A tryptophan sits on one of the target's strands, with a phenylalanine and a histidine nearby and a tyrosine-bearing helix alongside. The protein is a GIY-YIG domain-containing protein from the PVC group of bacteria, possibly just one domain of it, and its designed partner is a 93-residue minibinder. Every structure and outcome here comes from computation, and no binding has been measured.

The target sequence: MYFVYILYCPETGLSYVGHTSHLILRYYEHRDGMSRWTRRMRSPFLVYWEHFESRSEAMRREKYFKHGCGFRVRGEIIQRFTVEWM

The starting binder: MTKEEREDLEFFKEFLKLISDFLKEYERASPESSESNAKHVYNLIRNEEEFVENNFEDVDPDSEYGKEVKFLEKKLEKLKDKFEEVAERHESQ

In silico complex, binder last:
């Protein structure tokens, strides 16, 4: 099982997209500050994830969220998290 | 059980632990951070419910796999109940 995930920190407004085969372990690594890219996200929340059968599918989806129309979709996902919580 | 079924169950278990850990953070959250923590736990629970609905809908409840799924679903329901208790506690403060 492979995953694409989105982290968001409400305090900083920063977000991050990654892929992994071990979603929960990877998320705790981010929380512990073991990734230089997310260390500035002092309290990153896991706001979205998708799972895939193949790593290549997850990598393509990650790339999608980083650019163009996918970057806009990422913003919409984060907005949904902030307003759709009850 | 198949390899895929075991992987699905292991993920379910790990995600429940994630929810439990953040529920503890929410329970001890200050008034200033409690809303953000509540949103996070609520979203984690919702995401897990969607995963369960999408991946375990047609499971035979009398199978070895189905019994494990049912056990984990009960754990999720207990976490939801605890979330509601913690949310009520924060509202009364």
């Amino acid at each position: 099982m492979y995953f694409v995930y989105i982290l968001y920190c409400p305090e900083t407004g920063l977000s991050y997209v990654g892929h992994t085969s071990h979603l929960i372990l990877r998320y705790y690594e981010h929380r512990d500050g073991m990734s230089r890219w997310t260390r500035r996200m002092r309290s990153p929340f896991l706001v979205y994830w998708e799972h895939f059968e193949s790593r290549s599918e997850a990598m393509r989806r990650e790339k999608y969220f980083k650019h163009g129309c996918g970057f806009r979709v990422r913003g919409e996902i984060i907005q949904r998290f902030t307003v759709e919580w009850m | 059980m198949t390899k895929e079924e075991r992987e699905d169950l292991e993920f379910f278990k790990e995600f429940l632990k994630l929810i439990s850990d953040f529920l503890k953070e929410y329970e001890r959250a200050s008034p200033e951070s409690s809303e953000s923590n509540a949103k996070h736990v609520y979203n984690l629970i919702r995401n897990e419910e969607e995963f369960v609905e999408n991946n375990f809908e047609d499971v035979d409840p009398d199978s070895e796999y189905g019994k494990e799924v049912k056990f984990l679903e009960k754990k999720l329901e207990k976490l939801k109940d605890k979330f509601e208790e913690v949310a009520e506690r924060h509202e009364s403060q």

The binder's first helix lies along the target's Ile24, Tyr27 and Tyr28, while its second runs past the target's Phe45, Leu46 and Trp85. Both reach that strand tryptophan, Trp49. Each round is compared with the baseline, the best design so far. Swapped residues always belong to the binder, and the residues they touch belong to the target.

Round 1 tries Phe11→Glu + Glu35→His. Phe11, on the first helix, nestles against Phe3, Leu23, Ile24 and Trp49, while Glu35, on the second, only grazes Trp85. The pair is computed to be strongly unfavorable, with no reliable binding pose. Putting a charge into so greasy a patch is the likelier cause, though neither swap is tested alone.

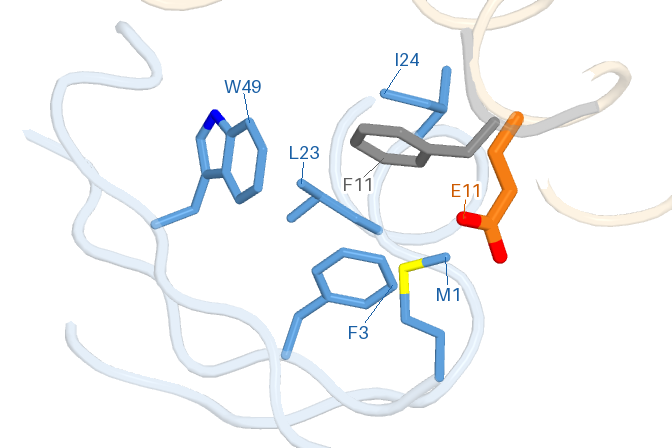
Phe11→Glu overlaid on the earlier pose near the target's Met1, Phe3, Leu23, Ile24 and Trp49, with the old side chain gray, the new one orange and target residues blue. These views use one predicted model apiece and draw its polar contacts as dashes; the discussion ignores those that don't recur across predictions.

Round 2 makes a single swap on the second helix, Asn47→Ser, where the asparagine brushes Val47 and Trp49. This is computed to be favorable and becomes the baseline. The serine rests against Trp49 and hydrogen-bonds to it, suggesting that the shorter side chain places its polar group better.

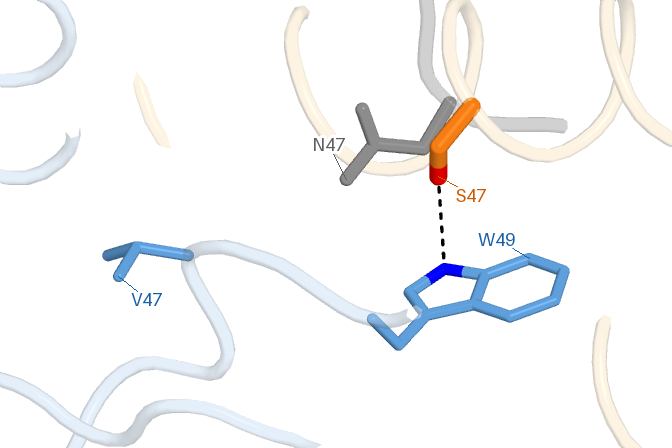
Asn47→Ser beside the target's Val47 and Trp49.

In round 3, Phe15→Val replaces a first-helix ring that leans on Ile24 and Trp49. The swap is computed to be very unfavorable, and no dependable pose emerges. Valine is hydrophobic too, but probably too short to bridge the target's helix and strand.

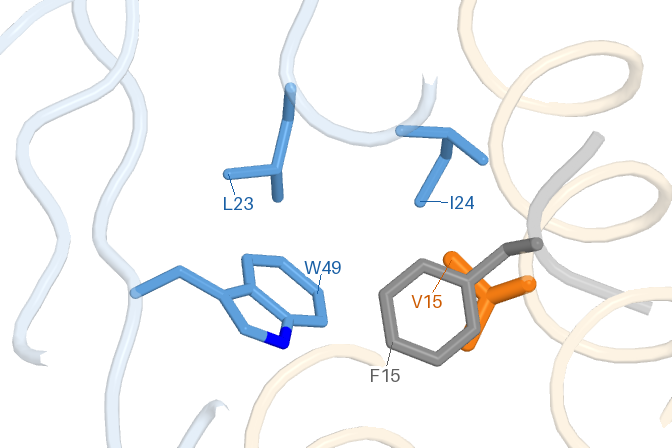
Phe15→Val near the target's Leu23, Ile24 and Trp49.

Round 4 changes the second helix with Lys39→Glu + Glu48→Asp. Lys39 lies against Phe81, Thr82 and Trp85 and hydrogen-bonds to the Thr82 backbone, while Glu48 skims Trp49. Together they are computed to be strongly unfavorable, leaving the binder's placement uncertain. The new glutamate may be repelled by the target's Glu84, or aspartate may weaken the helix.

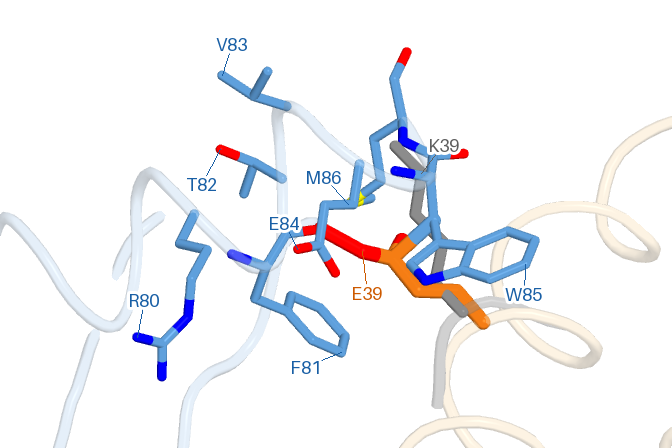
Lys39→Glu beside the target's stretch from Arg80 to Met86.

Round 5 combines Lys17→Phe + Ala38→Ile + Lys39→Phe + His40→Trp. Lys17 grazes Tyr28, Ala38 meets Trp85, and Lys39 holds the Phe81, Thr82 and Trp85 patch. His40 sits on Phe45 and hydrogen-bonds to the Leu46 backbone. The set is computed to be highly unfavorable, without a trustworthy pose. Crowding or loss of the histidine's bond could be responsible, but no swap can be singled out.

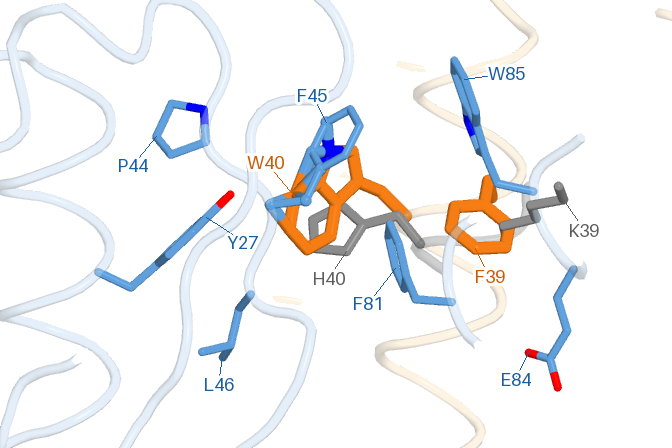
His40→Trp and Lys39→Phe among the target's Tyr27, Pro44, Phe45, Leu46, Phe81, Glu84 and Trp85.

Round 6 pairs Ser36→Ala + Phe51→Trp, both on the second helix. Ser36 touches Phe45, and Phe51 reaches Met1, Trp49 and His51. The result is computed to be favorable, and both swaps join the baseline. Ala36 stays on Phe45, while Trp51 keeps only Trp49. The binder's Arg46 no longer sits near the like-charged target Arg80, though its Asn55 loses a hydrogen bond to His51. Alanine's liking for helices, a broader ring or the eased repulsion might each contribute.

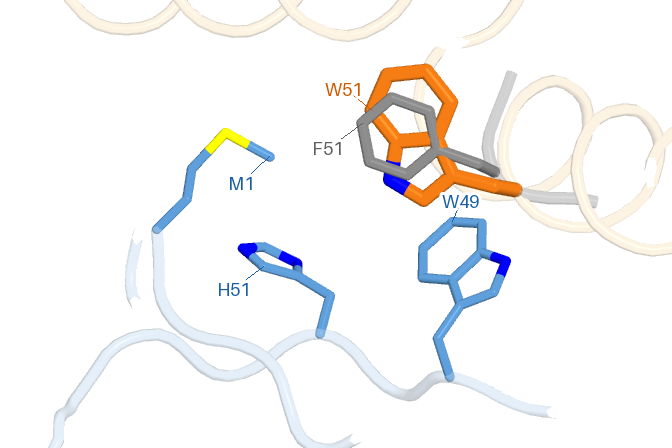
Phe51→Trp with the target's Met1, Trp49 and His51.

Round 7 tests Asn43→Phe. This second-helix asparagine hydrogen-bonds to the Val47 backbone and touches Phe81. The swap is computed to be neutral, so the baseline stands. The ring spreads over Leu46, Val47, Tyr48, Trp49 and Phe81, and the added packing seems only to repay the lost bond.

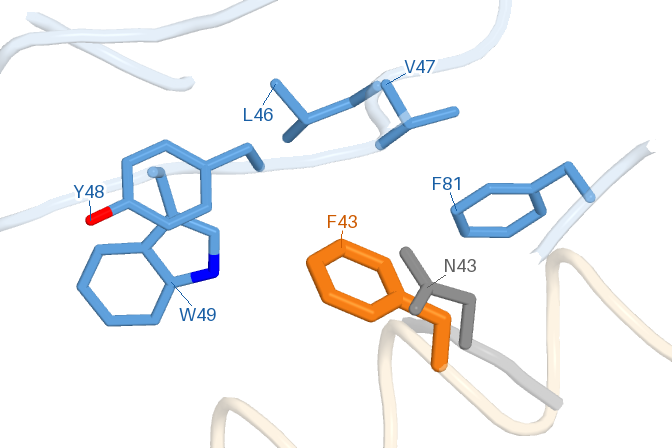
Asn43→Phe against the target's Leu46, Val47, Tyr48, Trp49 and Phe81.

Lys17→Ser, in round 8, shortens a first-helix residue that just reaches Tyr28. The computed effect is negligible, and the swap is dropped. Serine is equally marginal there, as befits a position on the rim.

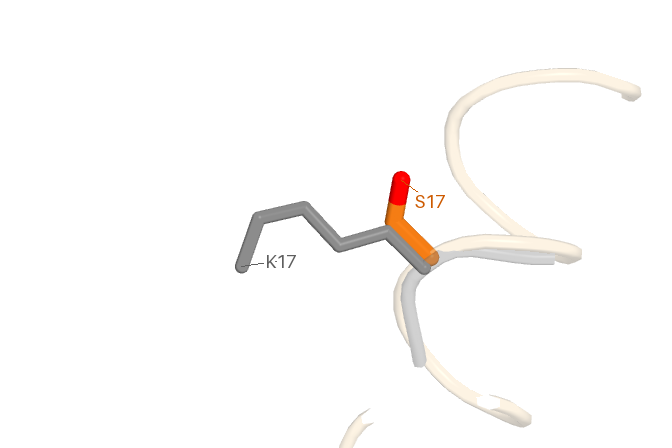
Lys17→Ser, with no target residue close enough to draw.

Round 9 brings Asp8→Phe + Glu14→Arg + Phe22→His + Lys39→Phe. On the first helix, Asp8 grazes Met1, Glu14 rests on Ile24, and Phe22 lies against Tyr27 and Arg31. Lys39 still contacts Phe81, Thr82 and Trp85. The combination is computed to be neutral and is not kept. Phe8 meets Met1 and His51, Arg14 stays on Ile24, and His22 keeps its neighbors while hydrogen-bonding to Tyr27. Phe39 touches Phe81, Glu84 and Trp85. Gains and losses may cancel, but a ring at 39 is evidently tolerable in this company.

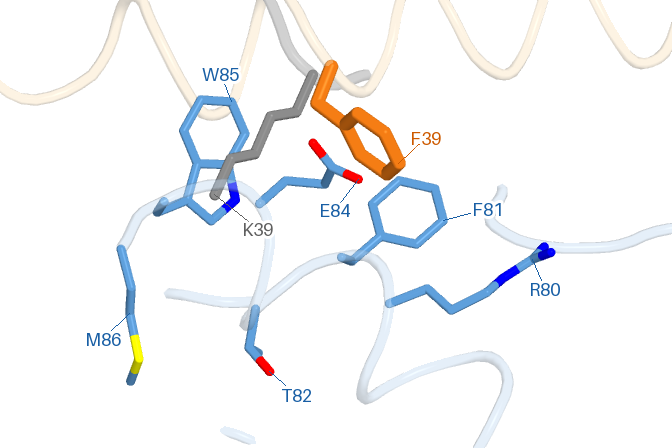
Lys39→Phe near the target's Arg80, Phe81, Thr82, Glu84, Trp85 and Met86.

Round 10 tries Lys39→Ala alone, removing the long side chain that bonds to the Thr82 backbone. It is computed to make no real difference, and lysine stays. Alanine still touches Phe81 and Trp85, and the binder's Arg46 gains a salt bridge to Glu84. The lysine's hydrogen bond appears dispensable.

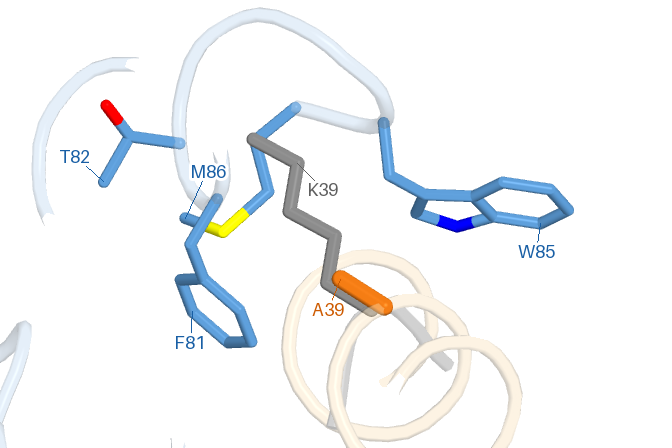
Lys39→Ala near the target's Phe81, Thr82, Trp85 and Met86.

Round 11 is Glu25→Asp + Ala36→Gln. Glu25, on the first helix, forms a salt bridge with Arg31, and Ala36 sits on Phe45. The pair is computed to be neutral, leaving the baseline unchanged. Aspartate preserves the bridge, while glutamine only brushes the target's Glu11, Ser43 and Phe45. Other contacts shuffle: the binder's Lys39 trades Phe81 and its Thr82 bond for Phe45, and its His40 gains a bond to Ser43. This edge seems able to adjust.

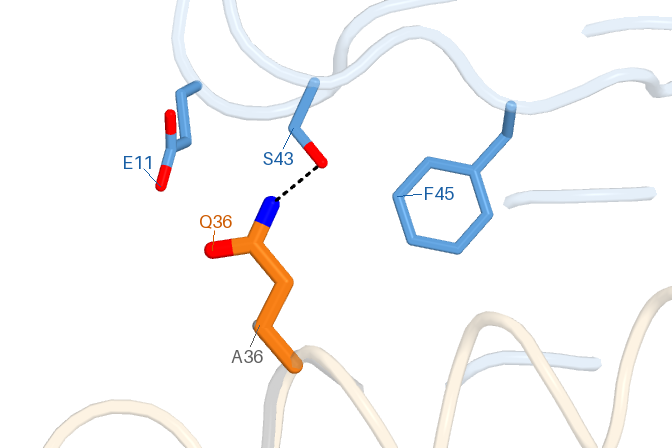
Ala36→Gln by the target's Glu11, Ser43 and Phe45, with the old binder overlaid on the new pose.

In round 12, Asp58→Lys reverses a charge in a binder loop with no lasting target contact. The swap is computed to be neutral and is left behind. The lysine finds no partner either. The salt bridge from the binder's Arg46 to Glu84 shows up again, with no apparent benefit.

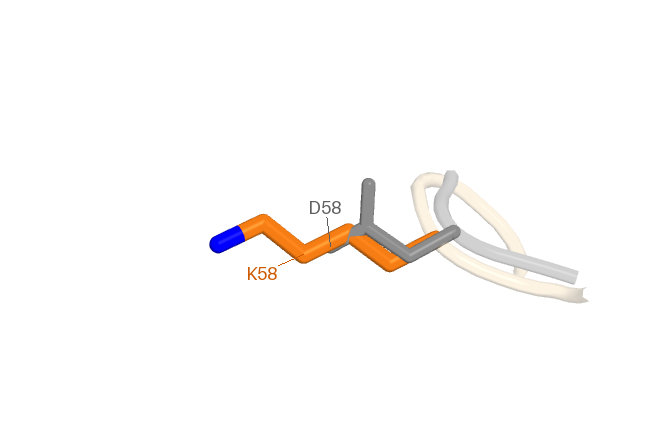
Asp58→Lys, with no target residue within drawing range.

Round 13 makes Tyr42→Leu, replacing a second-helix ring that lies on Trp85. The computed outcome is about even, so tyrosine remains. Leucine makes no steady target contact, which suggests that this link to Trp85 contributes little.

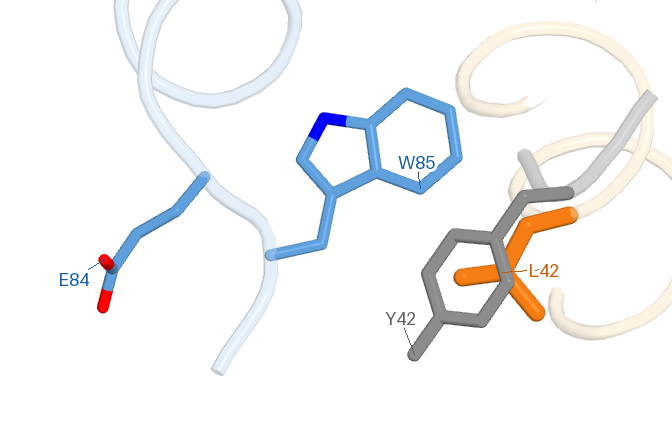
Tyr42→Leu near the target's Glu84 and Trp85.

Round 14 combines Phe15→Gln + Lys39→Thr, changing the ring on Ile24 and Trp49 and the lysine on Phe81, Thr82 and Trp85. This is computed to be strongly unfavorable, and no convincing pose is found. Since position 39 tolerates alanine while 15 does not tolerate valine, the lost ring is the main suspect.

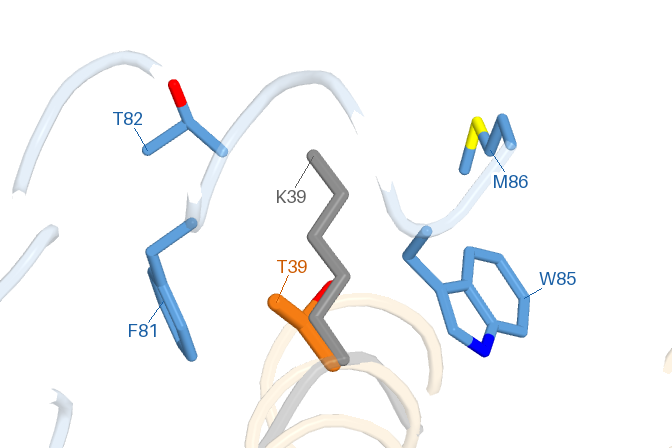
Lys39→Thr overlaid on the earlier pose near the target's Phe81, Thr82, Trp85 and Met86.

Round 15 tries Phe15→Thr + Leu18→Val + Ala36→Thr + Ser47→Thr. Phe15 spans Ile24 and Trp49, and its helix neighbor Leu18 fits among Ile24, Tyr27 and Tyr28. Ala36 touches Phe45, and Ser47 bonds to Trp49. The group is computed to be very unfavorable, with the pose unresolved. Shrinking Phe15 might be enough to explain this, and all the newcomers branch close to the backbone, which helices tend to dislike.

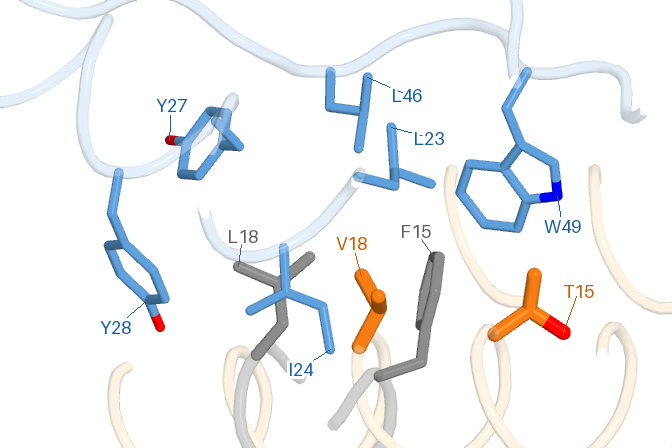
Leu18→Val and Phe15→Thr near the target's Leu23, Ile24, Tyr27, Tyr28, Leu46 and Trp49.

Round 16 tests Leu18→Tyr by itself, in that niche formed by Ile24, Tyr27 and Tyr28. It is computed to be strongly unfavorable, and the binder has no assured placement. A long, rigid ring with a polar tip probably cannot fit where leucine does.

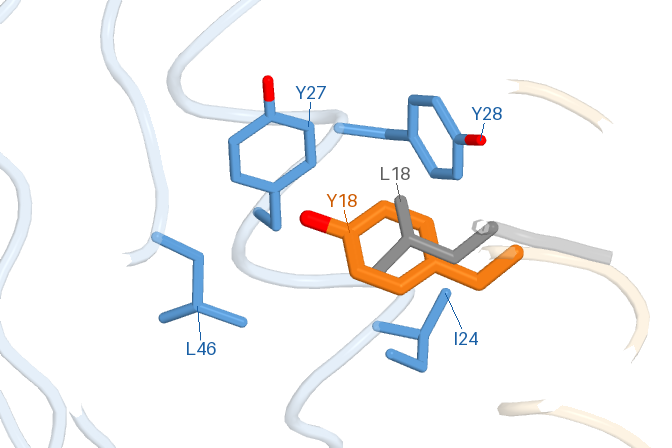
Leu18→Tyr among the target's Ile24, Tyr27, Tyr28 and Leu46.

Round 17 introduces Glu14→Gln + Phe15→Trp + Glu35→Asp + Asn37→Asp. Glu14 touches Ile24, and Phe15 touches Ile24 and Trp49. On the second helix, Glu35 and Asn37 skim Met86 and Phe45, respectively. The set is computed to be highly unfavorable, although a pose survives. Gln14 keeps Ile24, Trp15 adds Leu46 to the old ring's partners, and neither aspartate holds a contact. The binder's Arg46 pairs with Glu84, but its Lys39 leaves Phe81, and both Lys39 and Asn43 lose their bonds to the target backbone. The bulkier ring may nudge the second helix out of place, though the other swaps could share the blame.

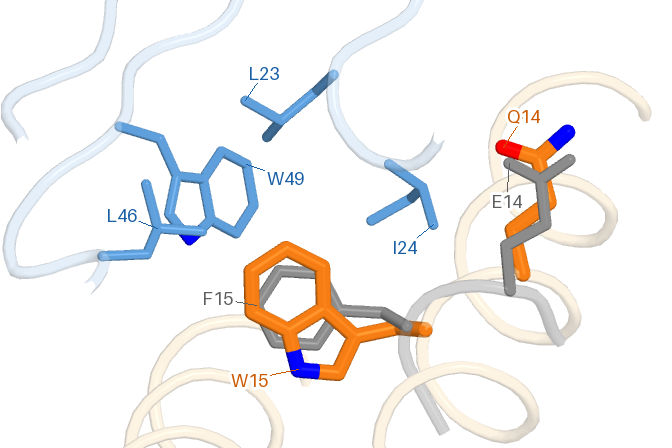
Phe15→Trp and Glu14→Gln near the target's Leu23, Ile24, Leu46 and Trp49.

Round 18 applies Lys3→Ala + Glu25→Leu + Glu35→Pro + Asn43→Phe. Lys3, early in the first helix, has no steady partner. Glu25 pairs with Arg31, Glu35 grazes Met86, and Asn43 bonds to the Val47 backbone and touches Phe81. The combination is computed to be favorable, and all of it enters the baseline. Phe43 covers the strand from Leu46 to Trp49, Leu25 and Pro35 only brush Arg31 and Trp85, respectively, and Ala3 stays clear. The salt bridge disappears, as does the bond from the binder's Lys39 to Thr82. Phe43 alone was neutral, so the contacts do not explain the gain. Proline may help by steadying the start of the second helix.

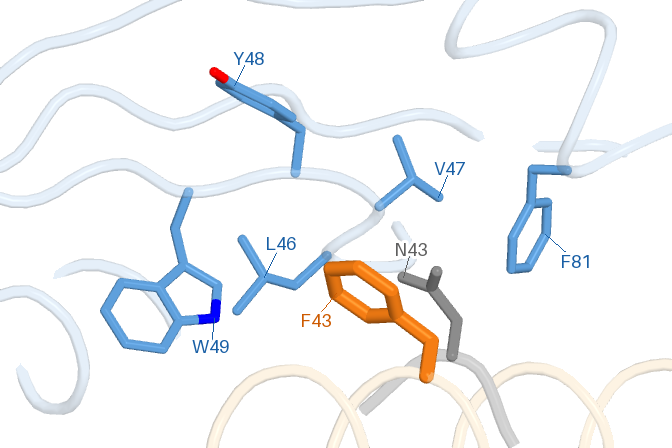
Asn43→Phe alongside the target's Leu46, Val47, Tyr48, Trp49 and Phe81.

In round 19, Glu48→Phe replaces the second-helix acid that skims Trp49. The swap is computed to be favorable and is carried forward. The new ring settles against Trp49, plausibly covering that nonpolar surface better than an acid can. Elsewhere, the binder's Phe22 shifts from Arg31 to Phe45, its His40 gains Phe81, and its Phe43 lets go of Leu46.

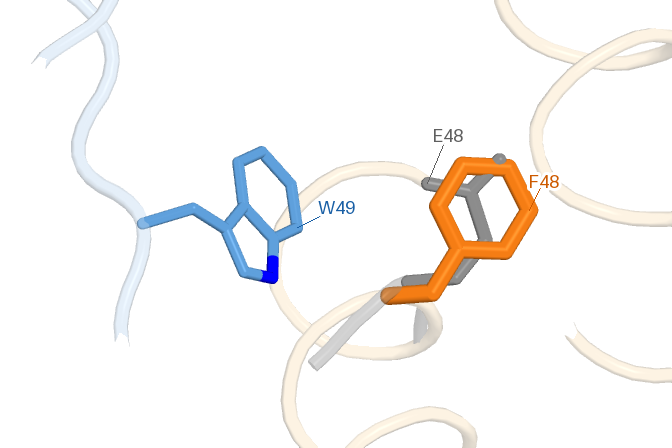
Glu48→Phe beside the target's Trp49.

That design is the best overall, computed to be far more favorable than the start, with a confidently predicted interface. It carries Lys3→Ala + Glu25→Leu + Glu35→Pro + Ser36→Ala + Asn43→Phe + Asn47→Ser + Glu48→Phe + Phe51→Trp.

Its sequence: MTAEEREDLEFFKEFLKLISDFLKLYERASPESSPANAKHVYFLIRSFEEWVENNFEDVDPDSEYGKEVKFLEKKLEKLKDKFEEVAERHESQ

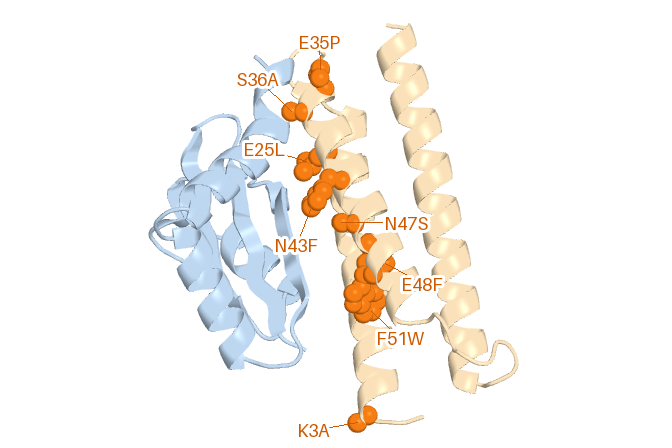
The whole final complex, with the target pale blue, the binder pale orange and side chains that differ from the start as orange spheres.

The predictions favor a binder that surrounds the target's Trp49 with aromatic side chains. Phe11 and Phe15 approach from the first helix and also cover the target's Ile24, while Phe43, Phe48 and Trp51 approach from the second. A small hydrogen-bonding serine at 47 fits among them. The separate benefit is clearest for Ser47 and Phe48. Leucine at binder position 18 suits the target's Tyr27 and Tyr28, with the binder's Asp21 bonding to Tyr28. The binder's His40 and Leu44 hold the target's Leu46, by a backbone hydrogen bond and nonpolar contact respectively.

The modelled rim is more forgiving. Binder positions 17, 39, 42 and 58 each accept a different side chain, and neither the salt bridge to the target's Arg31 nor contact with its Trp85 appears essential. What the predictions advise against is disturbing the first helix's hydrophobic face: shrinking Phe15, putting tyrosine in place of Leu18 and, on less direct evidence, enlarging Phe15 or placing a charge at 11.